Researcher: The target is a DUF952 domain-containing protein from Pseudomonadota, possibly a single domain of it: MTSSPLEAGGNPLLIDAPWWTCADICGKAMARIHDDERTKMNATIYKIVPALLWQEARRAGQFAGAPVDLADGFIHFSTRDQVTETAARHFEGQTDLLLVAVDPNSLGDKLIYEPSRGGALFPHLYAPLTLDAVLWEKPLPLGADGSHVFPELAP

The starting binder is an 89-residue minibinder: MTFKEAMEYIKKEAEKYLDKDSKMEFVNFIYEGFKMLLKVKEEDPGPEHFTAFFGLQFAIGAEFRKRRAARRARRRENGEEDEEDDPKQ

The two are predicted to dock like this:
Amino acid sequence: MTSSPLEAGGNPLLIDAPWWTCADICGKAMARIHDDERTKMNATIYKIVPALLWQEARRAGQFAGAPVDLADGFIHFSTRDQVTETAARHFEGQTDLLLVAVDPNSLGDKLIYEPSRGGALFPHLYAPLTLDAVLWEKPLPLGADGSHVFPELAP
Amino acid sequence: MTFKEAMEYIKKEAEKYLDKDSKMEFVNFIYEGFKMLLKVKEEDPGPEHFTAFFGLQFAIGAEFRKRRAARRARRRENGEEDEEDDPKQ
């Protein structure tokens, strides 16, 4: 089952049922996966997230995605080699950020490495992130030169 | 405001953004929803409130993607080739 969770929309001017009625699906809509034949990297992956947003995820017991993740339909992650550019491109000048390190081996086959920015493969998670997968969360402060100061990253 | 009022506002306001071609306008709307949740006056909302909120945000995202895909499919069916609907990224 590799189809998108999108339902055929038909005519976008007609809404047969309130769109928000799908809210009950996100917590239970897990594809059954019989085989773990995935081609994913074993290296730690990273999410840059506003601290306030992450606090809400911890209260909820899972992270459903930042606003851009919700728009795209999957949670964006970066590898060690990608995360510095991610910060520079998408978080320039922002404060109160956390760097969240995640174990890709605990995410199953909903974690898919797909071409994105510049054609490189980026980790995309097509499910909510359960907090069990989080290895650590550390501040990602803005340095004096305007770039973020990264903690030591896993190999 | 109350949690219920925030949820109803977000549901109502989302319609302004669901048909937008600009992903950034939609992303900003979703972010404003998170900021609004921080202003809810109810005592510590419980896990069920956050689950309901994230469920709503997820449903809004799903509807946004659904409508965007439908516009792209209609353009392809009409022979309108290669609209770069998301050139901003």

Where do they meet?

Modeller: Binder helix 2 lies along the target's Leu52, Leu53, Glu56 and the stretch from Pro67 to Asp72. Helix 3 reaches target Arg59, Ala60, Ala64 and Leu70 to Gly73, and joins helix 1 around target Trp19 and Trp20. These structures and every shift in binding are computed, not measured. Each substitution goes into the best design so far, the parent sequence.

Researcher: Binder Ile60, in helix 3, rests against target Trp19. What does I60K do?

Modeller: It is predicted to diminish binding greatly, and the binder has no reliable placement. A charged lysine is probably a poor replacement for a hydrophobic side chain here.

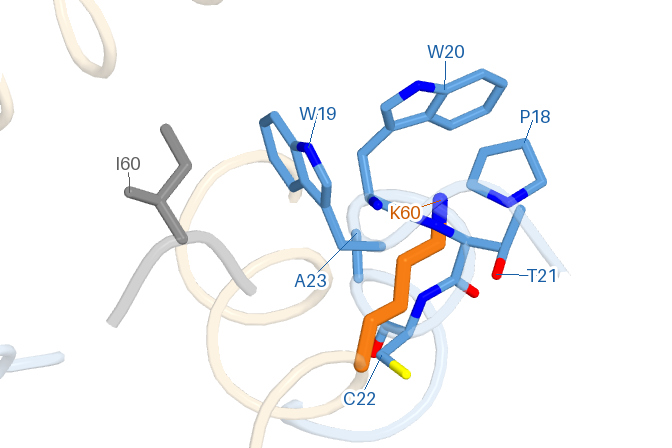
I60K overlaid on the parent's pose near target Trp19 and Trp20, with the old side chain gray, the new one orange and target residues blue. Dashes in these pictures mark polar contacts in a single prediction; the text follows the consensus of the predictions, so the two can differ.

Researcher: In the same helix, Arg67 only grazes target Trp19. What about R67W?

Modeller: That design comes out far behind in the prediction. Its pose is uncertain, so there is no evidence that the two tryptophans stack.

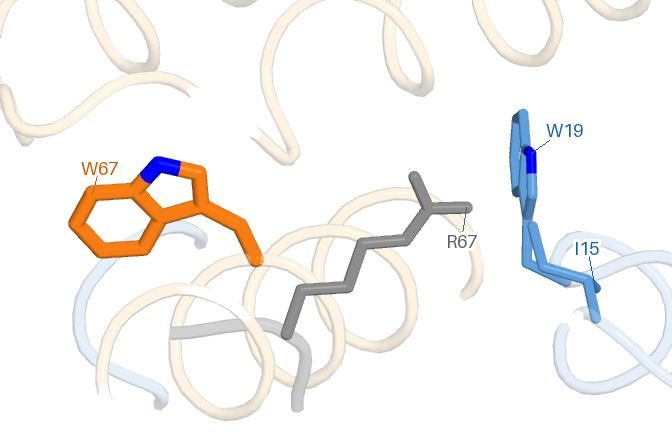
R67W overlaid on the parent's pose, with target Ile15 and Trp19.

Researcher: And R67D, reversing the charge beside target Trp19?

Modeller: It is predicted to be highly deleterious, with no dependable pose. Aspartate's low helix propensity might contribute, but would not account for the tryptophan result.

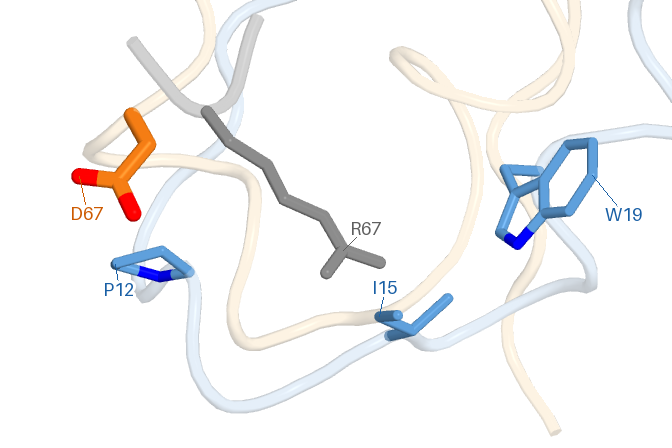
R67D overlaid on the parent's pose, with target Pro12, Ile15 and Trp19.

Researcher: How does R67Y fare at that same glancing contact?

Modeller: It underperforms badly in silico and has no settled pose either. All three substitutions remove a positive charge, which may matter, but arginine's slight contact does not explain the losses.

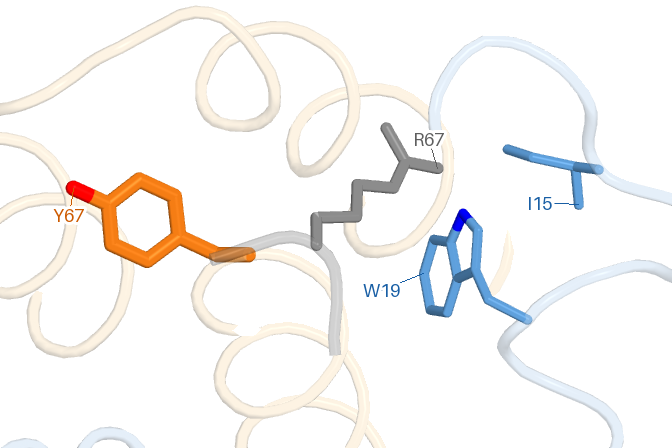
R67Y overlaid on the parent's pose, with target Ile15 and Trp19.

Researcher: Lys23, in binder helix 2, touches target Ala71 and forms a salt bridge with Asp72. What happens with K23N?

Modeller: The substitution is predicted to be very harmful, leaving the binder's position unclear. Short, neutral asparagine cannot form the salt bridge, which is the likely cause.

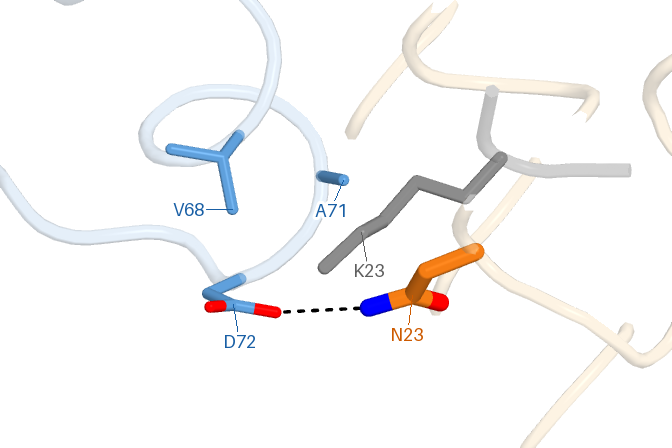
K23N with target Val68, Ala71 and Asp72.

Researcher: Further along helix 2, Leu37 just brushes target Glu56. What does L37Y give?

Modeller: It is predicted to boost binding, and this design replaces the start as the parent sequence. Tyr37 lies against Glu56 and hydrogen-bonds to it. The pose shifts: binder Phe34 meets Glu56, and binder Lys41 forms a salt bridge with it, while nearing the target's like-charged Arg59. Binder Phe34 and Phe54 lose target Pro67 and Ala64, respectively. Tyrosine's reach and hydroxyl plausibly suit a carboxylate better than leucine does.

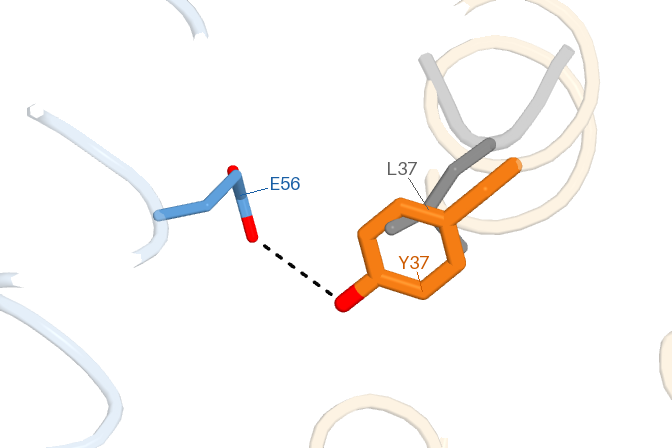
L37Y with target Glu56.

Researcher: Binder Val27, also in helix 2, sits against target Pro67 and Val68. What about V27N?

Modeller: It falls far behind in the prediction, without a trustworthy pose. An amide probably pays to shed its water against these nonpolar side chains and gets little back.

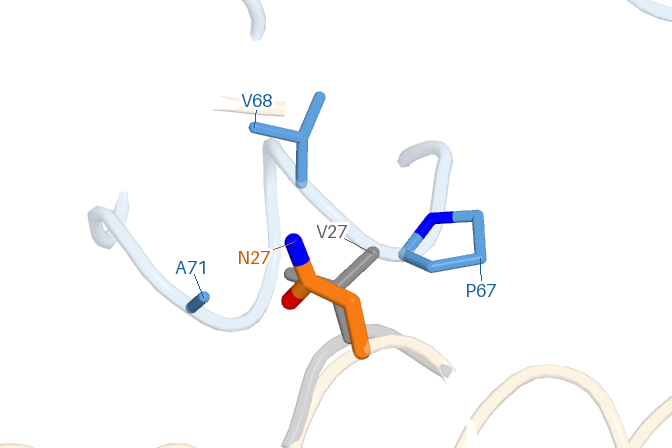
V27N overlaid on the parent's pose, with target Pro67, Val68 and Ala71.

Researcher: And V27D, facing the same pair?

Modeller: It is predicted to diminish binding sharply, and again no clear pose emerges. Both results suggest that this patch needs a nonpolar partner, so Val27 stays.

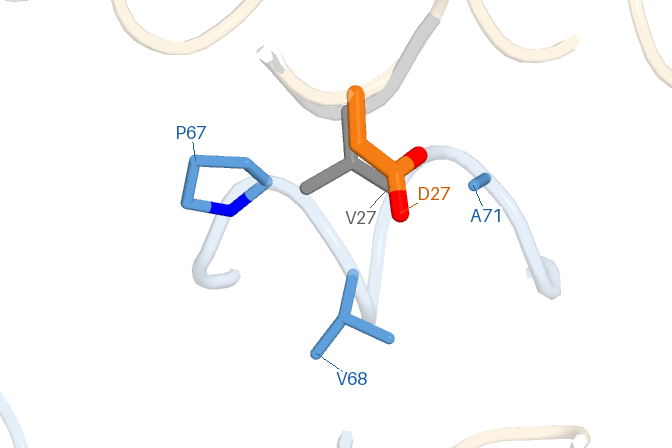
V27D overlaid on the parent's pose, with target Pro67, Val68 and Ala71.

Researcher: Leu38 in binder helix 2 contacts target Leu52 and Glu56. What does L38P do?

Modeller: It is predicted to be strongly deleterious. Pro38 keeps no stable target contact, and Glu56 loses both its packing with binder Phe34 and its hydrogen bond with Tyr37. Proline lacks a backbone amide hydrogen and probably distorts the helix.

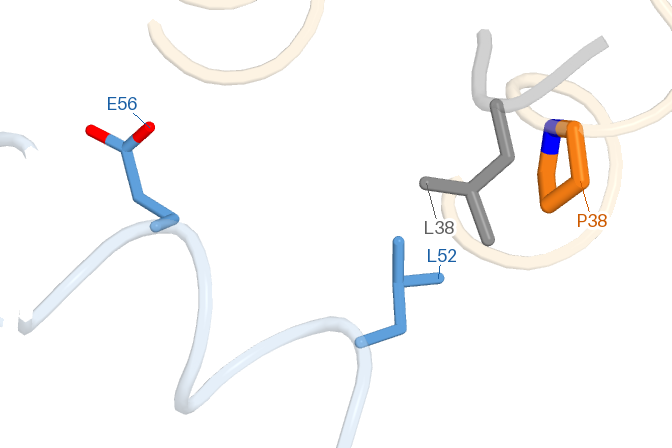
L38P with target Leu52 and Glu56.

Researcher: One turn earlier, binder Phe34 now nestles against target Leu52, Leu53 and Glu56. How does F34Y compare?

Modeller: It underperforms in silico. Tyr34 keeps Leu53 and hydrogen-bonds to the Leu52 backbone, but no longer packs against Glu56, and binder Tyr37 loses its hydrogen bond there. Accommodating the hydroxyl seems to cost more than the new bond returns.

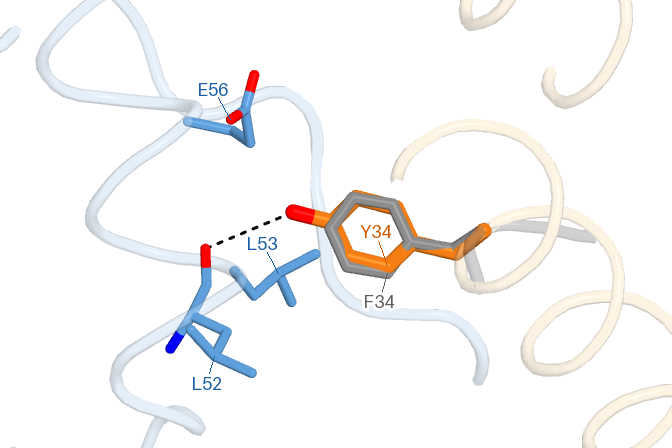
F34Y with target Leu52, Leu53 and Glu56, the parent binder overlaid on the new pose.

Researcher: Back at binder Lys23, beside target Ala71 and paired with Asp72, what about K23M?

Modeller: The design comes out far behind in the prediction and cannot be placed with confidence. Methionine roughly matches lysine's length, which points to the missing charge.

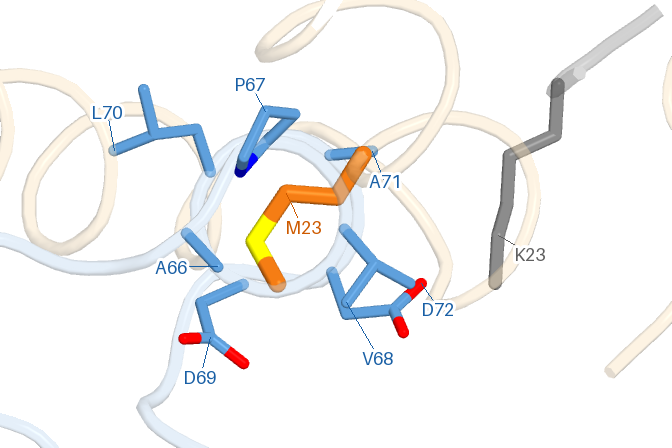
K23M overlaid on the parent's pose, with target Ala66 through Asp72.

Researcher: Lys88, in the binder's tail, makes a backbone hydrogen bond to target His90. What happens with K88F?

Modeller: It is predicted to be beneficial and joins L37Y in the parent sequence. Phe88 keeps that bond and settles among target Val68, His76, His90 and Phe91, while binder Gln89 gains contact with target Phe122. This largely aromatic pocket probably suits a ring better than a flexible, charged chain.

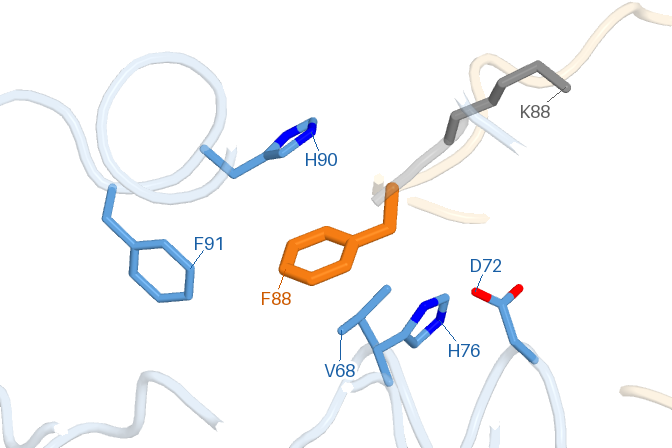
K88F with target Val68, His76, His90 and Phe91, the earlier binder overlaid on the new pose.

Researcher: In this parent sequence, Leu38 still touches target Leu52 and Glu56. How does L38P fare here?

Modeller: It is again predicted to be very harmful. Pro38 scarcely reaches Leu52, binder Phe34 slips from target Leu52 and Glu56 toward Pro67 and Leu70, and binder Tyr37 loses its hydrogen bond. The tail's contacts apparently cannot offset a disturbed helix 2.

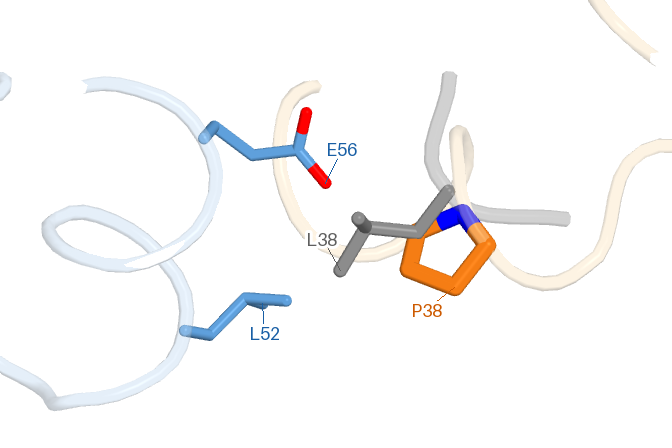
L38P in the binder carrying K88F, with target Leu52 and Glu56.

Researcher: Ile30, in binder helix 2, leans on target Pro67. What does I30L do?

Modeller: It outperforms the parent sequence by a wide margin in silico and is carried forward. Leu30 retains Pro67 and adds target Leu70. Branching further from the backbone may fit this nonpolar surface better, and leucine also favors helices more than isoleucine does.

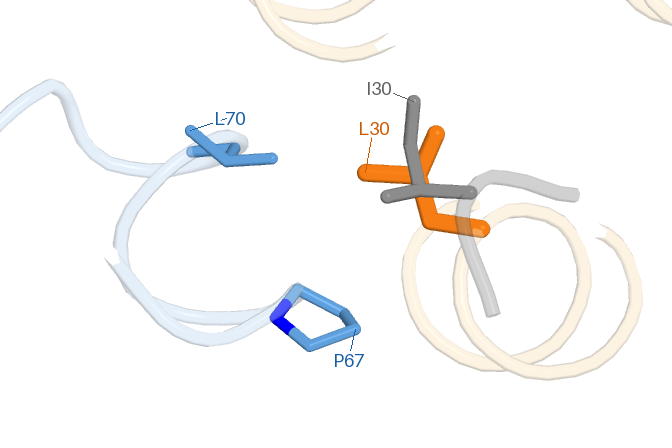
I30L with target Pro67 and Leu70.

Researcher: Binder Lys23 now lies against both target Ala71 and Asp72, with its salt bridge intact. What about K23Q?

Modeller: It is predicted to diminish binding severely, with no reliable pose. Glutamine can donate hydrogen bonds but is neutral, like asparagine and methionine, so lost charge is the likeliest shared explanation.

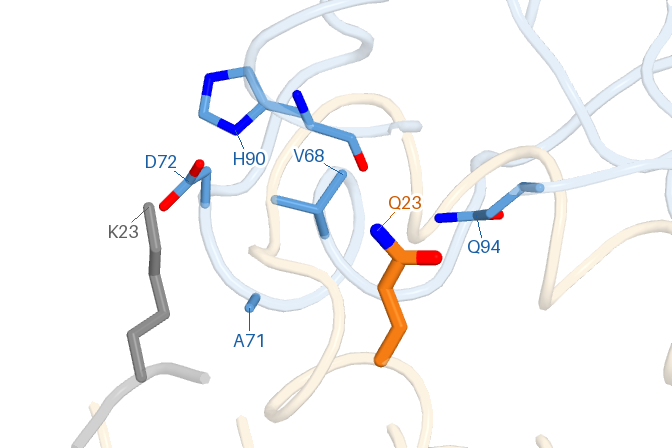
K23Q overlaid on the parent's pose, with target Val68, Ala71, Asp72 and His90.

Researcher: What does F34N do to the binder's contact with target Leu52, Leu53 and Glu56?

Modeller: The design underperforms heavily in silico. Asn34 loses all three and only skims target Pro67. A small polar side chain presumably cannot cover the surface that the ring buries.

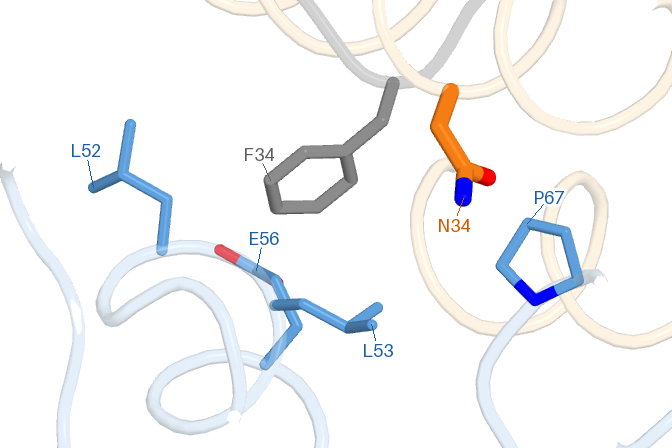
F34N with target Leu52, Leu53, Glu56 and Pro67.

Researcher: Phe50, in binder helix 3, presses against target Glu56 and Ala60. How does F50A fare?

Modeller: It is predicted to be helpful and is kept. Ala50 touches target Arg59 and Ala60, and binder Phe54 gains target Ala57. Removing the ring may let helix 3 sit more snugly.

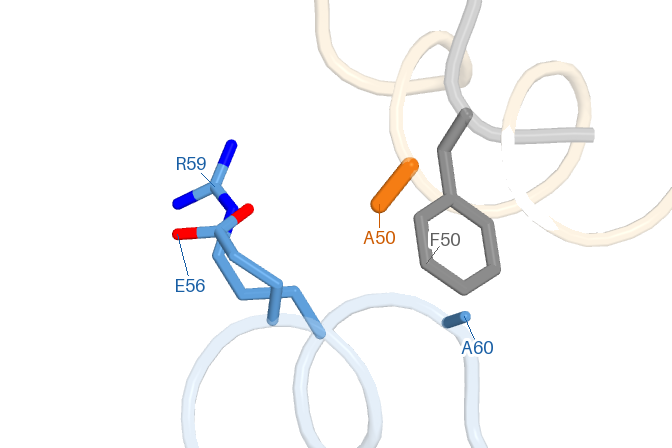
F50A with target Glu56, Arg59 and Ala60.

Researcher: Which design ranks highest overall?

Modeller: The one combining L37Y, K88F, I30L and F50A comes out far ahead of the start in the prediction, with a confidently modelled interface: MTFKEAMEYIKKEAEKYLDKDSKMEFVNFLYEGFKMYLKVKEEDPGPEHATAFFGLQFAIGAEFRKRRAARRARRRENGEEDEEDDPFQ

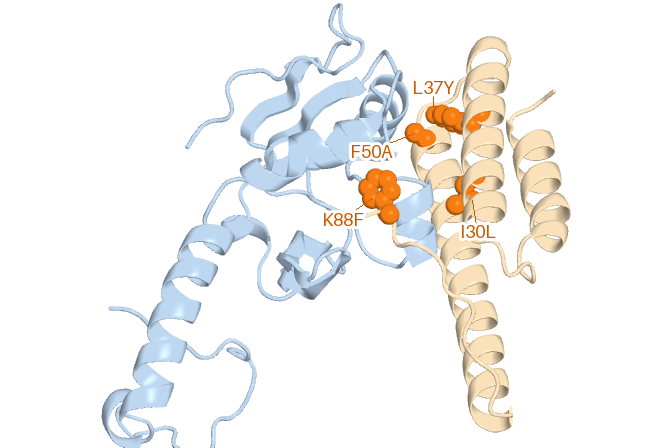
The whole final complex, with the target pale blue, the binder pale orange and the side chains from I30L, L37Y, F50A and K88F as orange spheres.

Researcher: So what does this target want from a binder?

Modeller: The predictions favor a nonpolar face on binder helix 2: Val27 against target Pro67 and Val68, Leu30 against Pro67 and Leu70, and Phe34 and Leu38 around target Leu52. Polar partners flank that face, with binder Lys23 pairing with target Asp72, and binder Tyr37 and Lys41 engaging target Glu56.

They also favor a small side chain at binder position 50, beside the packing of Phe54, and an aromatic ring at position 88 for the target's His76, His90 and Phe91 pocket. Binder Ile60 and Arg67 are best retained, although neither is part of the final interface and the reason remains uncertain.

In the binder, they argue against neutralizing position 23, putting polar side chains at 27, placing proline at 38, and trading Phe34 for either tyrosine or a small amide.